# Mutating a nanobody against S-adenosylmethionine tRNA ribosyltransferase

The starting design is a nanobody whose three binding loops (CDRs) rest on a mostly helical patch of an alphaproteobacterial S-adenosylmethionine tRNA ribosyltransferase. Every outcome here is computed from a predicted structure's interface, and nothing is measured.

Target: MSPGRADIRAALLALAARRGPGKTFCPSEVARGLAADWRALMPEIRAEAARLQAEGHLQGFQRGRPVDPATARGPIRLGLPRG

Starting design, numbered sequentially: QVQLVESGGGLVQPGGSLRLSCAASGFDPDSYPLLNLGWFRQAPGQGLEAVAAIQVLIGRTYYADSVKGRFTISRDNSKNTLYLQMNSLRAEDTAVYYCAANDGFLTSNGEGVDYWGQGTLVTVSS

Predicted structure:
């Protein structure tokens, strides 16, 4: 069965919590854990990451700087918000 | 080094139940953020097929259509043991059952799996 939005949200939050403050992960790590055709999930994962960022639960980074996961071009990292 | 050891196989009559266990050793689940655990089986003369799997990070489970409603995959609280509860067993469930662990999604044919157990035989016969 294909993962839904709730599965993606849970996986993002769980991986962020597992990594802990100050550490980041690639969105594709979530995709590879959830589906064989993981690249097809990438747009949904970035969209959910952006929603979680707006809620204050996750933050996108690019080259160590905060970015919006929905609009940033190129590879990003995700993690717990920096204080 | 990672080892997976299955147990609980045996001979059972149709309609019966068995619980398979898979003990993991040398394995730190925290080192595998994408960990998927599962059970596969291979009947005589047949290919390997996925039976059930858990995506550990979120706890999501998957079942082959042929076993839905009859089999349940679970883990213990220590996270070192994977179980397969098999109820309402049928002759076609006869197979060698293998435990599998992979850092990533488990495909239905088991291609690319990182670790396998040795297998445990389940025979369902009158």

In CDR1, P29 and D30 hold target R18 through a backbone hydrogen bond and a salt bridge. Binder L34 lies against target E29 and G33, and binder N36 hydrogen-bonds to that glycine's backbone.

In CDR2, Q55 bonds to the backbone of target G33 and L34. Binder L57 and I58 cover the target's alanine-rich helix, and R60 pairs with target D7. In CDR3, F105 makes a backbone hydrogen bond with target R32 and rests on target L34, A35 and A36.

## R to K at position 60

This mutant ranks higher and becomes the working design. Lysine keeps the salt bridge to target D7 but loses the hydrogen bond to target S2, suggesting that the charge matters more. Elsewhere, binder P33 gains contact with target R18, while binder Q55 loosens against target G33 and L34.

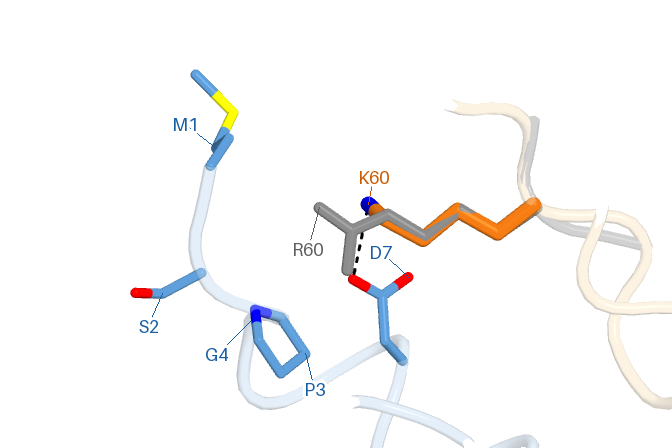
R to K at position 60 near target S2 and D7, with the old side chain gray, the new orange and target residues blue. Only one of the repeated predictions is pictured each time, with dashes for its possible hydrogen bonds; only those that persist from model to model count as bonds in the text.

## I to F at position 58

Predicted affinity is far lower. Isoleucine fits against target D7, A10 and A11, whereas the mutant cannot be placed reliably. An aromatic ring may be too bulky so close to the helix.

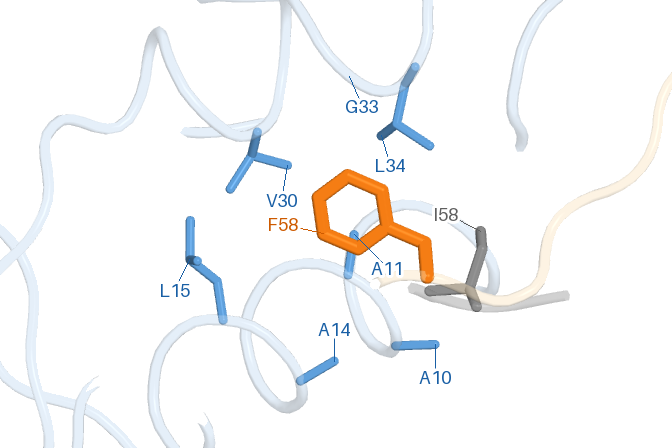
I to F at position 58 near target A10, A11 and L34.

## L to I at position 34, L to Q at 57, Y to N at 62

The mutant ranks far lower, with no dependable pose. Glutamine puts a polar group where leucine covered target A11 and A14, a plausible cost. However, binder L34's contact with target E29 and binder Y62's faint touch on target L34 could also matter.

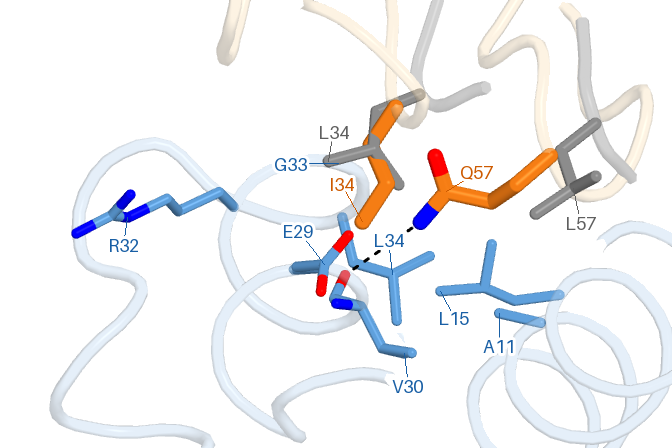
L to I at position 34 and L to Q at 57 near target A11, L15 and E29.

## P to W at position 33, N to S at 36, L to W at 57

By the model, this combination is far less likely to bind, and its placement is uncertain. The tryptophans may crowd target R18, A11 and A14, while serine may fall short of target G33.

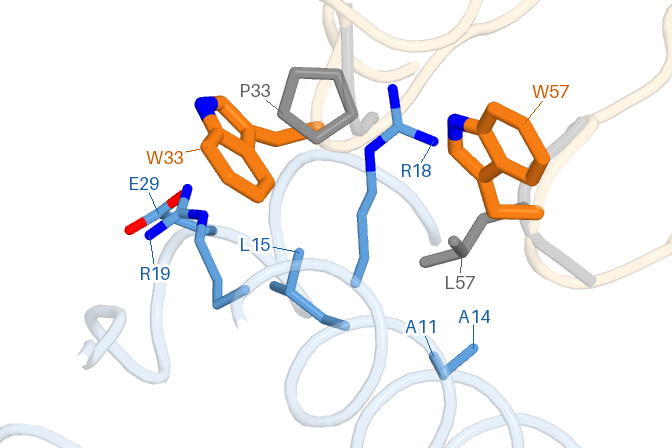
L to W at position 57 and P to W at 33, overlaid on the earlier pose near target A11, A14 and R18.

## P to Q at position 29, D to W at 30, P to W at 33

These mutations rank far lower, and no convincing complex forms. All three original residues contact target R18. Losing the acid and two loop-stiffening prolines together may dismantle that arrangement.

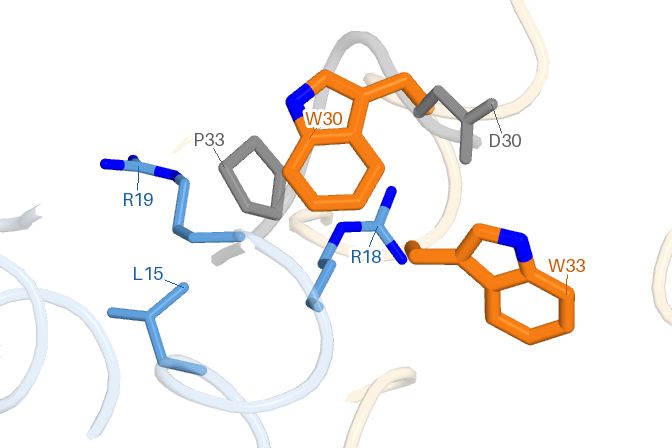
D to W at position 30 and P to W at 33, overlaid on the earlier pose near target R18.

## Y to R at position 32, I to H at 58, G to A at 104

Predicted affinity is far lower, and the pose is unresolved. Binder Y32 only grazes target R18, as G104 does target R32 and G33. Placing a polar ring at the closely packed position 58 is one suspect, though it is not isolated.

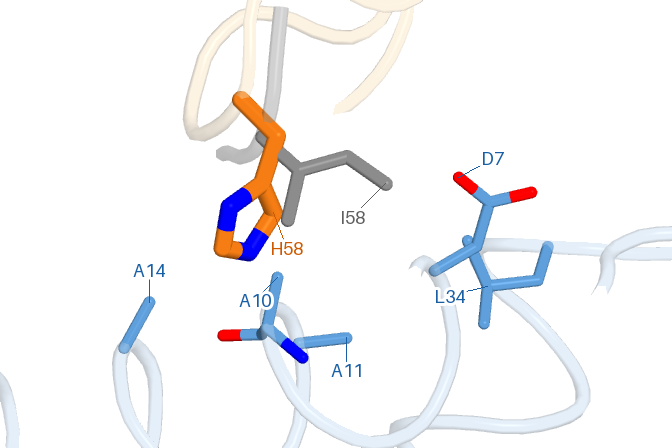
I to H at position 58, overlaid on the earlier pose near target D7, A10 and A11.

## S to D at position 31

The ranking is essentially unchanged, so serine stays. It brushes target R18, but aspartate finds no steady partner. An opposite charge nearby does not guarantee a salt bridge.

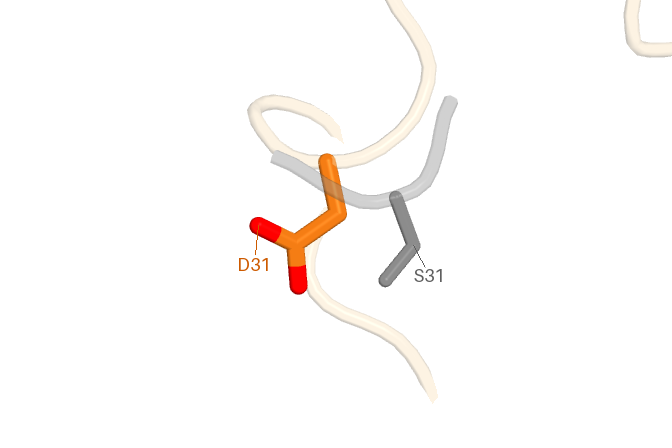
S to D at position 31, with no target residue close enough to draw.

## N to P at position 36

This mutant ranks far lower and has no reliable pose. Proline cannot donate asparagine's hydrogen bond to the backbone of target G33, and it may also distort CDR1.

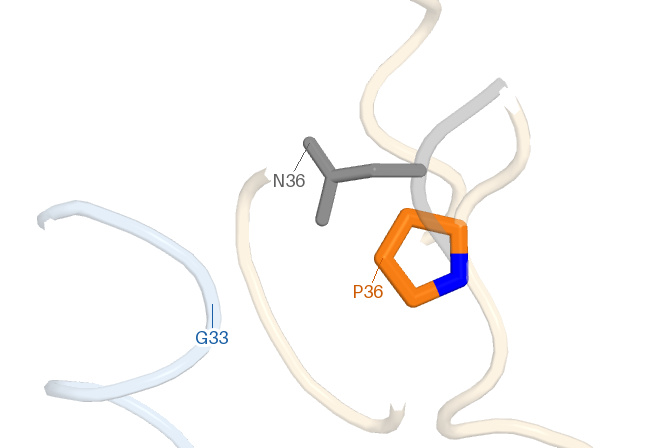
N to P at position 36 near target G33.

## Q to N at position 55

Predicted affinity is far higher, and N55 joins K60 in the working design. Glutamine was only skimming target G33 and L34, whereas asparagine hydrogen-bonds to the G33 backbone. The shorter amide seems to suit the gap, even though binder D30 and P33 lose their hold on target R18.

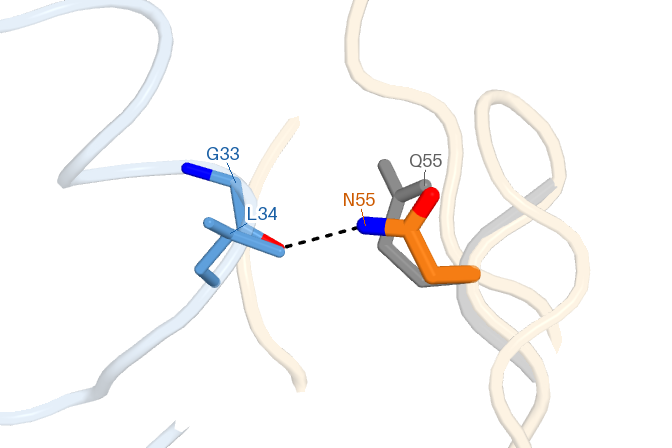
Q to N at position 55 near target G33 and L34.

## I to F at position 58, alongside N55

The mutant again ranks far lower. Isoleucine's packing against target D7, A10 and A11 gives way to an uncertain pose, so shortening residue 55 apparently makes no room for the ring.

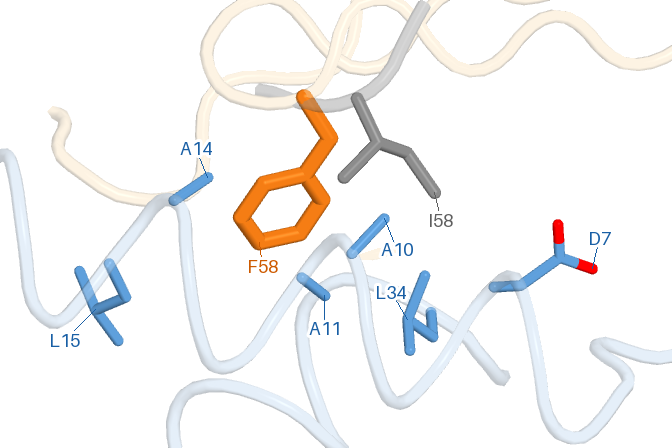
I to F at position 58 near target D7, A10 and A11.

## S to E at position 31, P to A at 33, D to R at 103

By the model, this mutant is far more likely to bind, and all three mutations enter the working design. A33 settles against target R18, and binder D30 regains its salt bridge. Binder L34 leaves target E29 and joins binder L57 on target L15.

E31 has no steady contact, and R103 in CDR3 merely grazes target G33. Removing proline may let CDR1 seat better, but no single mutation can take the credit.

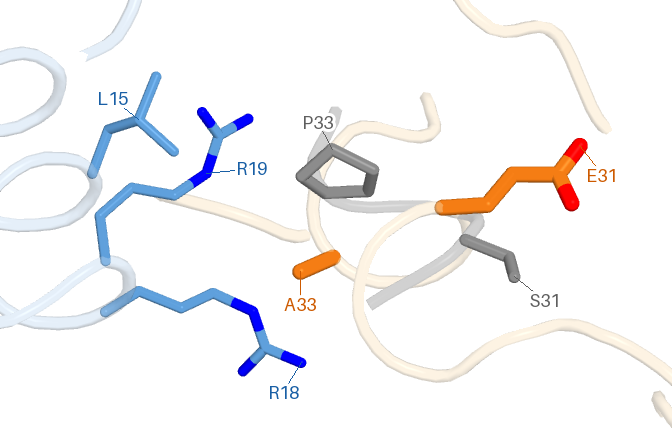
P to A at position 33 and S to E at 31 near target L15, R18 and R19.

## F to W at position 105

Predicted affinity is about level, so phenylalanine stays. Tryptophan keeps the backbone bond to target R32 and covers the same target L34, A35 and A36, gaining no new partner from its size.

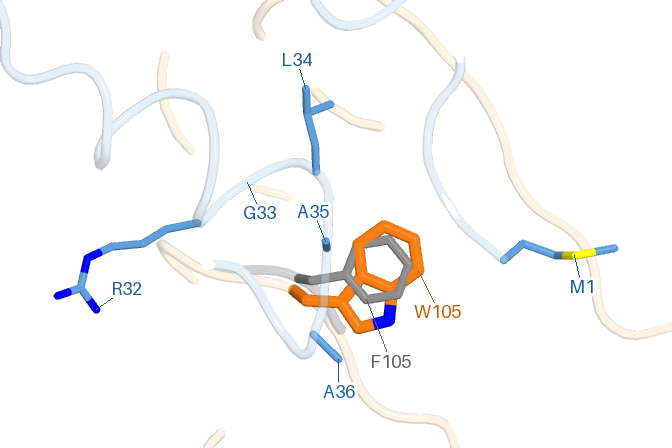
F to W at position 105 near target R32, L34, A35 and A36.

## F to N at position 105

This mutant ranks far lower. The backbone bond and the contact with target A35 survive, but packing against target L34 and A36 disappears. Since tryptophan is tolerated, a broad hydrophobic face appears to be what counts.

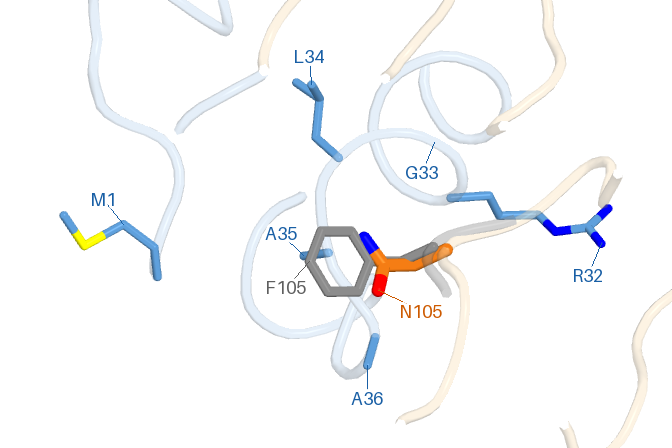
F to N at position 105 near target R32, L34, A35 and A36.

## A to H at position 33, I to V at 58, G to L at 104

Predicted affinity is far lower. Histidine adds a hydrogen bond to target R18, and leucine meets target R32. Yet binder P29 and D30 lose their bonds to R18, and valine misses target D7. The new contacts seem not to repay those losses.

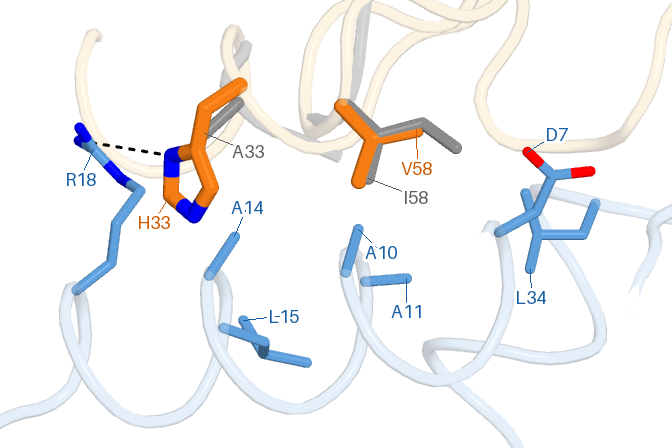
I to V at position 58 and A to H at 33 near target D7, A11 and R18.

## L to M at position 34, I to P at 58, G to V at 104

The model finds this mutant far less likely to bind and cannot place it confidently. Methionine replaces the leucine on target L15, while proline replaces the isoleucine on target D7, A10 and A11. Adding proline and removing glycine could also reshape the loops.

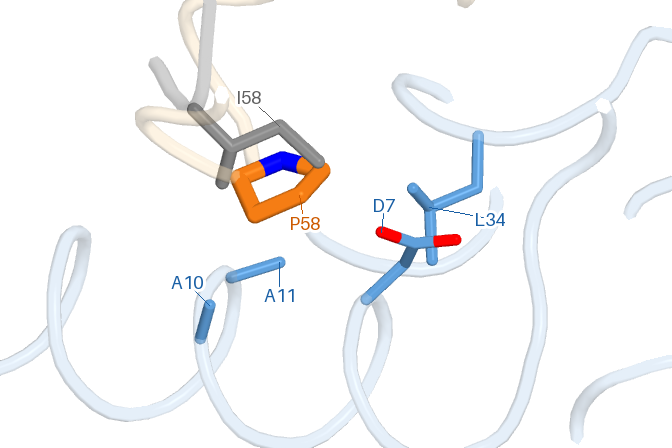
I to P at position 58 near target D7, A10 and A11.

## I to V at position 58

Valine alone ranks lower, so isoleucine stays. One carbon smaller, valine still touches target A10 and A11 but loses D7. The drop is milder than with H33 and L104 present, suggesting that one or both added a cost.

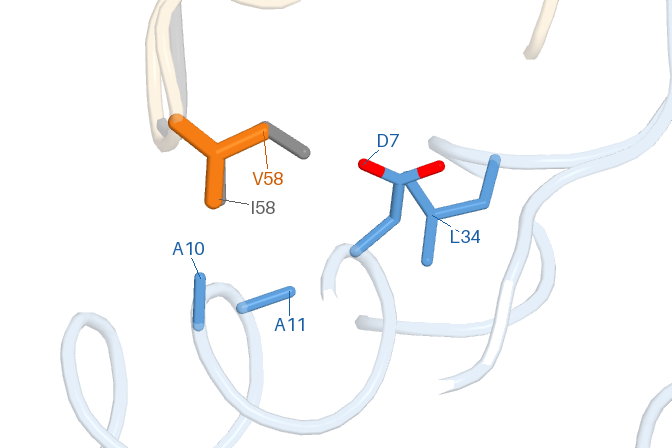
I to V at position 58 near target D7, A10 and A11.

## What this target wants

The best design ranks far higher than the start and has a confidently predicted interface. It carries S to E at position 31, P to A at 33, Q to N at 55, R to K at 60 and D to R at 103.

Final design: QVQLVESGGGLVQPGGSLRLSCAASGFDPDEYALLNLGWFRQAPGQGLEAVAAINVLIGKTYYADSVKGRFTISRDNSKNTLYLQMNSLRAEDTAVYYCAANRGFLTSNGEGVDYWGQGTLVTVSS

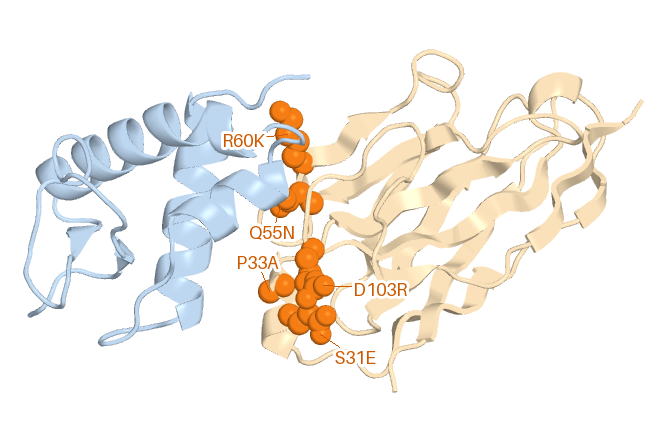
The final complex, with the target pale blue, the binder pale orange and mutated side chains as orange spheres.

The predictions favor aliphatic side chains along the target's alanine-rich helix: leucines at binder positions 34 and 57, and especially isoleucine at 58. Beside them, lysine at 60 pairs with target D7. Asparagines at 36 and 55 suit the backbone of target G33, and an aromatic residue at 105 covers target L34 through A36. Around target R18, the favored arrangement is binder P29, an acid at 30 and a small residue at 33, although the evidence there comes from combined mutations.

The predictions disfavor enlarging or trimming I58, proline at 36 and a small polar residue at 105. Less certainly, they also argue against bulky residues at 33 and replacing L57 or G104.